# A nanobody against alkylmercury lyase

The target was alkylmercury lyase from Actinomycetes.

Target sequence: MEIELAVVPDCPNAEAARQVLRQALAEIELDGAALVTRVVSSEAEAREIGFVGSPSIRFNGQDPFVEPGQQVGLSCRMYRTPAGLRGVPGVQAVRQALLDALTAESP

Starting nanobody, numbered sequentially along the chain: EVQLVESGGGLVQPGGSLRLSCAASGGTISSRLIGWFRQAPGKEREFVAAIYWKVGYIAYADSVKGRFTISADNSKNTAYLQMNSLKPEDTAVYYCAKIRLSGDHDWGQGTLVTVSS

Computed backbone of the complex, before any changes:
Amino acid sequence: MEIELAVVPDCPNAEAARQVLRQALAEIELDGAALVTRVVSSEAEAREIGFVGSPSIRFNGQDPFVEPGQQVGLSCRMYRTPAGLRGVPGVQAVRQALLDALTAESP
Amino acid sequence: EVQLVESGGGLVQPGGSLRLSCAASGGTISSRLIGWFRQAPGKEREFVAAIYWKVGYIAYADSVKGRFTISADNSKNTAYLQMNSLKPEDTAVYYCAKIRLSGDHDWGQGTLVTVSS
Repeated sequence: MEIELAVVPDCPNAEAARQVLRQALAEIELDGAALVTRVVSSEAEAREIGFVGSPSIRFNGQDPFVEPGQQVGLSCRMYRTPAGLRGVPGVQAVRQALLDALTAESP
Repeated sequence: EVQLVESGGGLVQPGGSLRLSCAASGGTISSRLIGWFRQAPGKEREFVAAIYWKVGYIAYADSVKGRFTISADNSKNTAYLQMNSLKPEDTAVYYCAKIRLSGDHDWGQGTLVTVSS
């Protein structure tokens, strides 16, 4: 499992996203997690990886939160959470998406 | 170090039921992500169901939703796969596994399920 946080330079939500991701990992007590931060600084790079805004969380190169109609770009991103619209996804949503990615991996 | 042993496989007619067991030793299953996988002849091993009891997570492959139920009995350190409404396409060797973030899972030896008229 590769876990990547993709952000634009100076993203104001980068640290908050990192903290949400760390909390989700801690709650499931799974060993071996490596978190890599990627800075996406060009439209060409955003197109190459399918980056739809900052911050994005990616499991094995796939963003589990991409919605239909979202466009590739270097913009700020909003997430729907139980507490309303936020600049980062909720911890439970990240935990669920992480567990789903683990079970979807080819054995 | 956990060791997993599957049992409960056999020959069953279409529409029948079987319950598979995954007995664990050397570690507790309730605090681990435990999965069932299957491999039909000539096919790749595929995901069937998973449980992480401690966090309340359960998942199923689309092909088995509504027919299969995964559960755990912590007093026996055993996970179960209740398979109902079995179809010939469910014929496979079924493996229990401790799922790991690395992708290098800890596999049992497998139990054969044959669904045939």

All structures and outcomes here were computed rather than measured, with each effect judged by comparing predicted interfaces.

## Round 1: Y57M

Taken on its own, Y57M was predicted to disfavor binding strongly. In the starting design, which served as the first template, Y57 of CDR2 lay against the target's helical residues Q96, L99, D100 and T103. It also formed hydrogen bonds with D100, T103 and the backbone of L99.

With methionine there, no reliable complex could be modelled. Methionine is hydrophobic but has neither a flat ring nor a hydroxyl, so the site probably needed tyrosine's combination of packing and hydrogen bonding. The template stayed as it was.

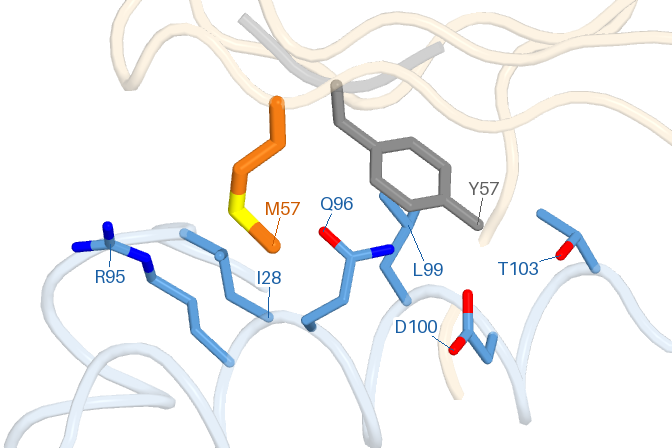
Y57M near target residues Q96, L99, D100 and T103, with the old side chain in gray, the new one in orange and the target's residues in blue. Each close-up shows one of several predicted models, with close polar atoms joined by dashes; some don't hold up in repeat predictions, and the text doesn't count them.

## Round 2: S31T+Y52H

The binder with S31T+Y52H was a much stronger predicted hit than the template. In CDR1, S31 had made no lasting contact, whereas T31 hydrogen-bonded to the target's E29. The neighboring binder residue R32 also came to rest against E29.

In CDR2, Y52 had packed against the target's I28 and hydrogen-bonded to its backbone. H52 kept the packing, although the hydrogen bond was not seen in this model. The smaller ring may have let CDR1 settle closer to E29, but this round alone could not divide the credit between the mutations. The double mutant became the template.

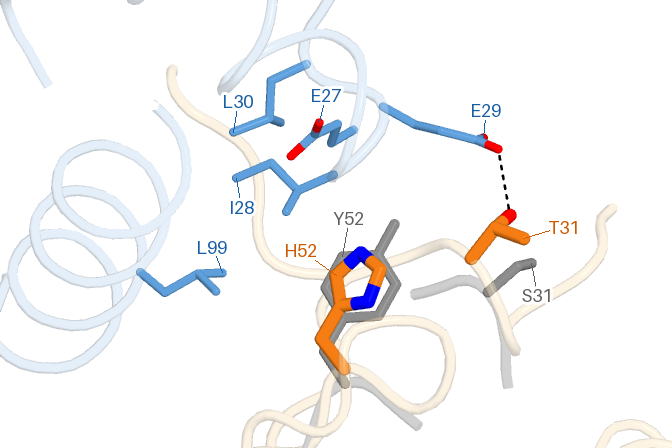
S31T+Y52H beside target residues E27, I28, E29, L30 and L99.

## Round 3: L101E

L101E was predicted to be neutral for binding. L101 of CDR3 had touched a hydrophobic patch formed by the target's M1, I3, L30, A33 and L102, while its backbone hydrogen-bonded to that of M1. Glutamate kept the backbone bond and the packing against L30 and A33, but gave up the rest. The binder's I99 also lost touch with the target's L102.

Replacing leucine with a charged residue is usually costly in a hydrophobic site. The tolerance here suggested that the backbone mattered more than the side chain. The mutation was not kept.

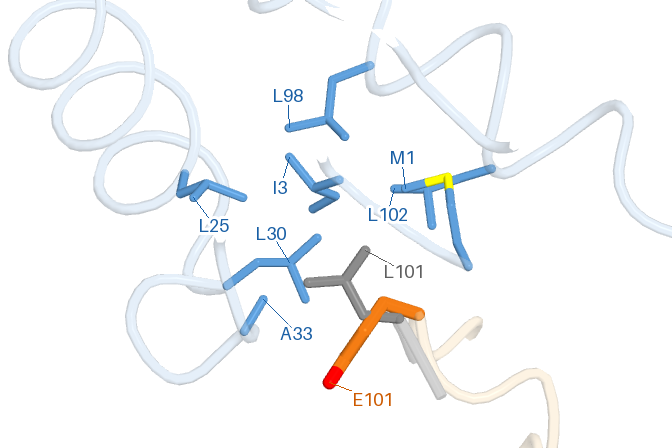
L101E among target residues M1, I3, L30, A33 and L102.

## Round 4: T31S

In comparison to the template, the binder carrying T31S showed no change in predicted affinity. Serine hydrogen-bonded to the target's E29 just as threonine had, so the extra methyl group seemed dispensable.

This reversion left Y52H as the only difference from the starting design. It therefore pointed to histidine 52 as the main source of the gain in round 2. The template retained T31.

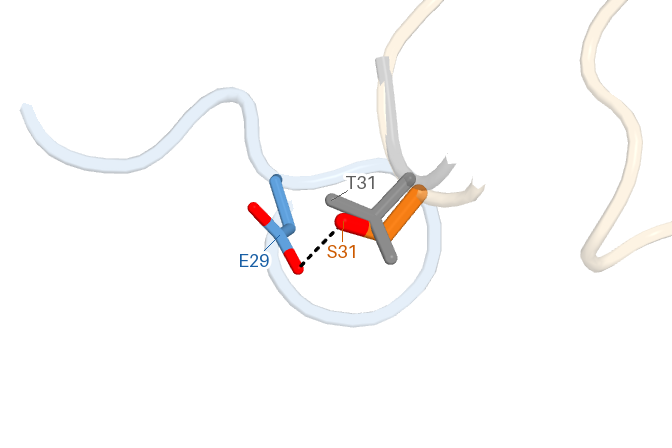
T31S next to the target's E29.

## Round 5: R32Y

For the binder carrying R32Y, the modelled association with the target was on par with the template. R32 in CDR1 had packed against the target's E29 and formed a salt bridge with it. Tyrosine made no persistent contact, and the hydrogen bond from the binder's T31 to E29 disappeared too.

These losses had no apparent cost. Polar contacts near solvent often contribute little because water competes for the same groups, which may have been the case around E29. R32 stayed.

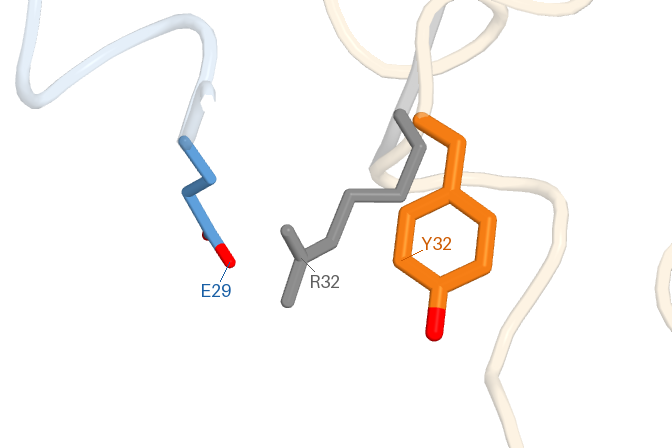
R32Y next to the target's E29.

## Round 6: Y57R+L101R

Taken together, Y57R+L101R appeared to disfavor predicted binding severely, and no dependable bound structure emerged. The pair removed the CDR2 tyrosine from the target's helix and put a long, charged side chain at the CDR3 position facing the hydrophobic patch.

Given round 1, losing Y57 could have been enough to explain the result. Arginine might also have been too bulky at position 101, but its effect could not be separated. Neither mutation was carried forward.

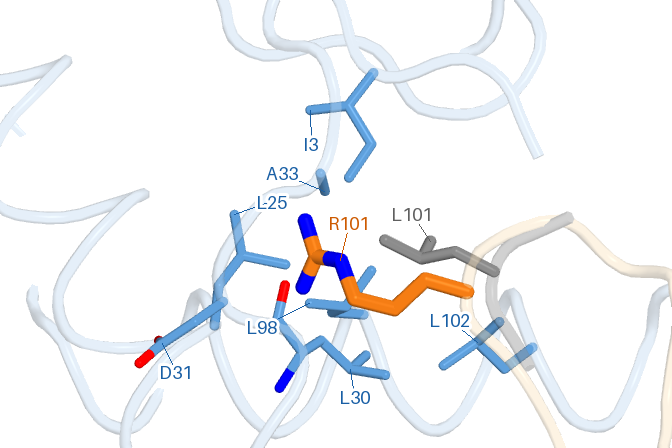
L101R, with the variant laid onto the earlier design's pose, near target residues I3, L30, D31, A33 and L102.

## Round 7: A50P+K54F

The binder with A50P+K54F was a far weaker predicted hit than the template. Both CDR2 residues had been peripheral: A50 only grazed the target's T103, and K54 only brushed its E27. The variant could not be placed on the target with confidence.

The loss of such faint contacts did not explain so large an effect. Proline restricts the backbone and lacks an amide hydrogen, so it may have distorted the segment presenting H52 and Y57. Phenylalanine may also have been a poor neighbor for the acidic E27. The template was unchanged.

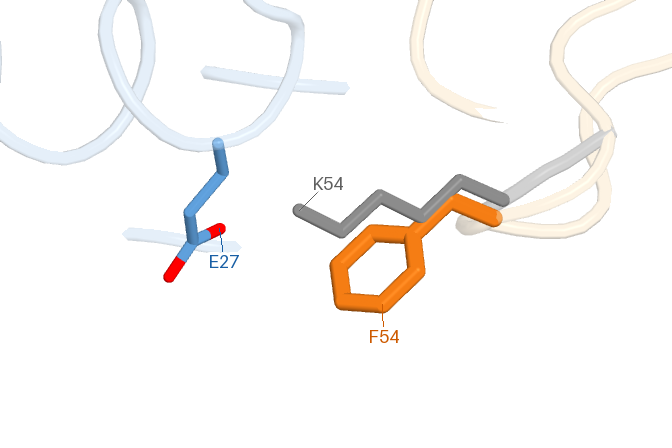
K54F beside the target's E27.

## Round 8: T31K+Y57L

T31K+Y57L was predicted to be highly unfavorable for binding. In CDR1, lysine lay against the target's E29 without the hydrogen bond that threonine had made. In CDR2, leucine touched the target's I28, R95 and Q96, but lost all of tyrosine's hydrogen bonds and its packing on L99, D100 and T103.

The binder's A59 picked up a contact with the target's L99. However, binder residues L33, F37 and V55 came away from the target's L102, P107 and I28, respectively. Since losing the T31 hydrogen bond had been harmless in round 5, Y57L was the likelier cause of this widespread loosening. The pair was discarded.

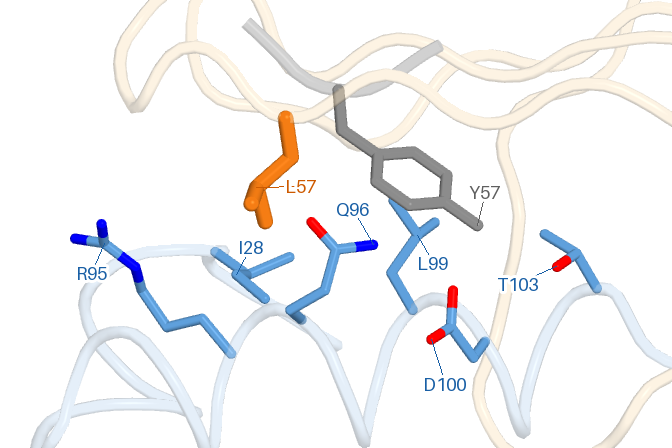
Y57L among target residues I28, R95, Q96, L99, D100 and T103.

## Round 9: S102N

In comparison to the template, the binder carrying S102N showed essentially the same computed affinity. S102 in CDR3 had only just reached the target's M1, and asparagine found no regular partner. Exchanging one small polar residue for another at the rim of the interface probably left little to gain or lose. Serine was retained.

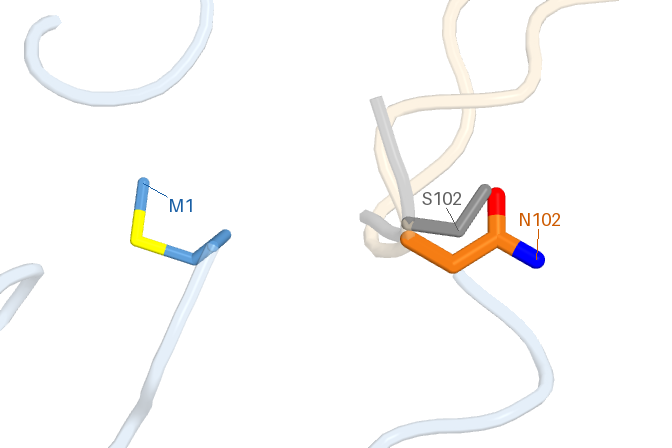
S102N near the target's M1.

## Round 10: S102E

For the binder carrying S102E, the predicted association was again level with the template. Glutamate, like serine, merely skimmed the target's M1. The tolerance of a longer, charged residue suggested that this CDR3 side chain faced mostly solvent. The template did not change.

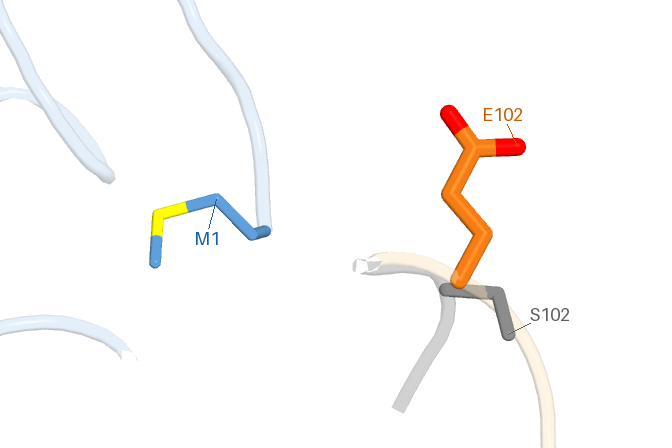
S102E near the target's M1.

## Round 11: L101I

Taken on its own, L101I appeared to be binding-neutral in the prediction. Isoleucine preserved the backbone hydrogen bond to the target's M1 and the packing against M1, I3 and A33. It exchanged leucine's contacts with the target's L30 and L102 for one with G32.

As with glutamate, the side-chain contacts shifted while the backbone bond and the outcome held steady. This supported the idea that filling the hydrophobic patch from this position added little. Isoleucine was not adopted.

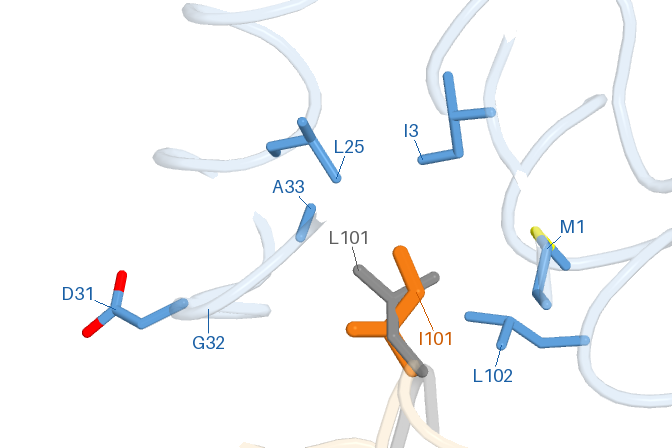
L101I among target residues M1, I3, G32, A33 and L102.

## Round 12: L101G

The binder with L101G was a stronger predicted hit than the template. Glycine gave up all of leucine's packing, but kept the backbone hydrogen bond to the target's M1 and added one to the backbone of D31. Its CDR3 neighbors joined in: R100 packed against the target's D31, and S102 packed against the target's G32 and formed a backbone-to-backbone hydrogen bond with it.

Glycine takes up little room and can adopt backbone angles that other residues avoid. It probably let CDR3 lie closer along the target's loop than leucine, isoleucine or glutamate had allowed. This variant became the template.

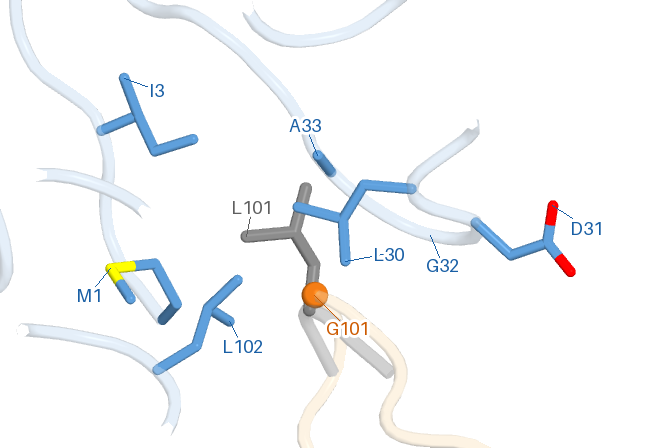
L101G near target residues M1, I3, L30, D31, G32, A33 and L102.

## Round 13: R32V+S102A

R32V+S102A was computed to be neutral for binding. In this template, R32 of CDR1 had formed salt bridges with the target's E29 and D31, whereas valine made only glancing contact with I28 and E29. In CDR3, alanine kept serine's packing and backbone hydrogen bond with the target's G32, as expected for a bond that needs no side-chain hydroxyl.

The binder's R100 gained a salt bridge to the target's D31, which may have offset part of the loss. Neither mutation was kept.

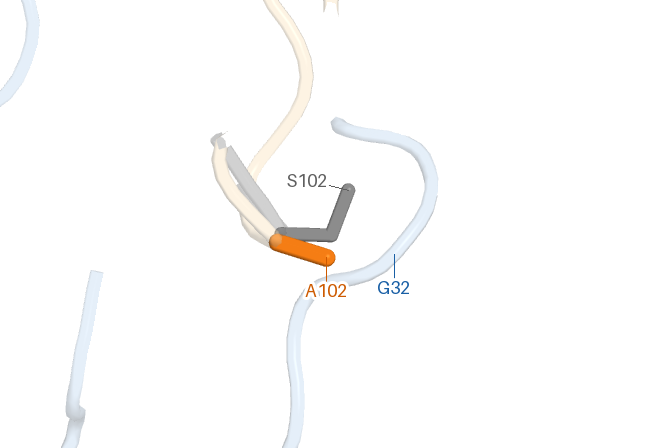
S102A beside the target's G32.

## Round 14: I99S

In comparison to the template, the binder carrying I99S showed a large loss of predicted affinity. I99 in CDR3 had packed against the target's L102, while serine scarcely reached the target's L30, and the whole binder shifted. Its Y57 lost the hydrogen bond to the target's L99 backbone and the packing on T103, and its R100 left the target's D31.

The contact between I99 and the target's L102 had vanished without penalty in round 3, so that contact alone seemed an incomplete explanation. The hydrophobic bulk of isoleucine probably also supported CDR3 and helped set the binder's orientation. I99 stayed.

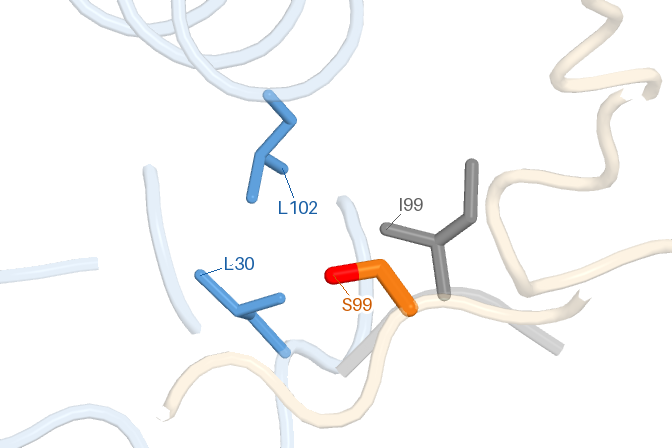
I99S near target residues L30 and L102.

## Round 15: R100K

For the binder carrying R100K, the computed association matched that of the template. Lysine packed against the target's D31 as arginine had. Both are long and positively charged, which suits an acidic neighbor, and this CDR3 position did not seem to need arginine's guanidinium group. The template kept R100.

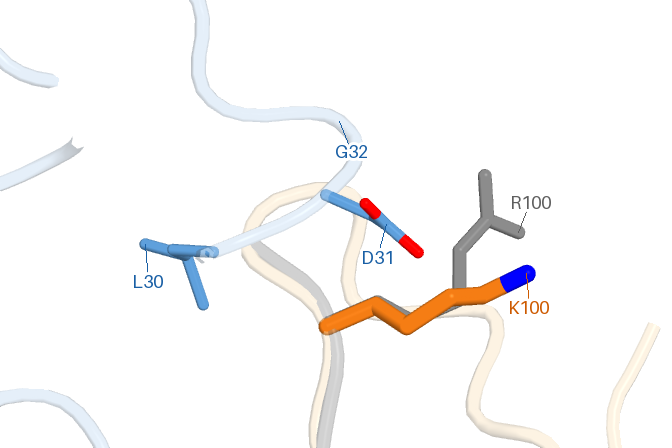
R100K beside target residues L30, D31 and G32.

## Round 16: Y57V+R100Y

Taken together, Y57V+R100Y was predicted to disfavor binding heavily, and the variant yielded no trustworthy complex. Valine in CDR2 could supply neither tyrosine's reach along the target's helix nor its side-chain hydrogen bonds. In CDR3, R100Y removed a positive charge beside the target's D31.

The earlier substitutions at position 57 made Y57V the main suspect, although R100Y was never tested alone. The pair was not adopted.

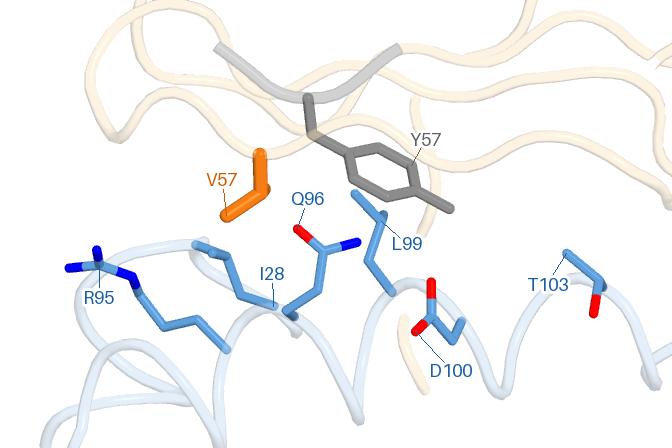
Y57V among target residues Q96, L99, D100 and T103.

## The final design

The best design overall was the template from round 12, carrying S31T+Y52H+L101G. Its interface was modelled with confidence, and it was predicted to bind far better than the starting nanobody.

Final sequence: EVQLVESGGGLVQPGGSLRLSCAASGGTISTRLIGWFRQAPGKEREFVAAIHWKVGYIAYADSVKGRFTISADNSKNTAYLQMNSLKPEDTAVYYCAKIRGSGDHDWGQGTLVTVSS

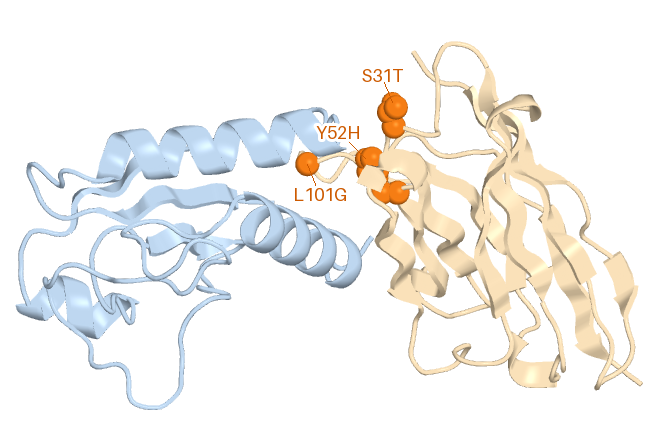
The whole final complex, with the target in pale blue, the binder in pale orange and the side chains that differ from the start as orange spheres.

## What this target wanted from a binder

At the target's Q96 to T103 helix, the predictions favored tyrosine at binder position 57, which combined broad packing with hydrogen bonds. They also favored a bulky hydrophobic residue at binder position 99, where isoleucine joined the binder's L33 against the target's L102. The framework residues F37, R45 and W107 met the target's P107, and F47 met T103, although none of these was varied.

At the target's I28, histidine was preferred to tyrosine at binder position 52, and in the final model it both packed there and hydrogen-bonded to the backbone. Along the target's loop residues M1, D31 and G32, the predictions favored backbone pairing, best served by glycine at binder position 101.

The edges were more forgiving. Binder position 31 accepted serine or threonine, position 100 accepted arginine or lysine, and positions 32 and 102 tolerated varied side chains. Positive charge from the binder's R32, K98 and R100 complemented the target's acidic E29 and D31, but the R32 salt bridges appeared dispensable.

The predictions argued against replacing the binder's Y57, shrinking its I99 to a small polar residue, or introducing A50P+K54F into CDR2.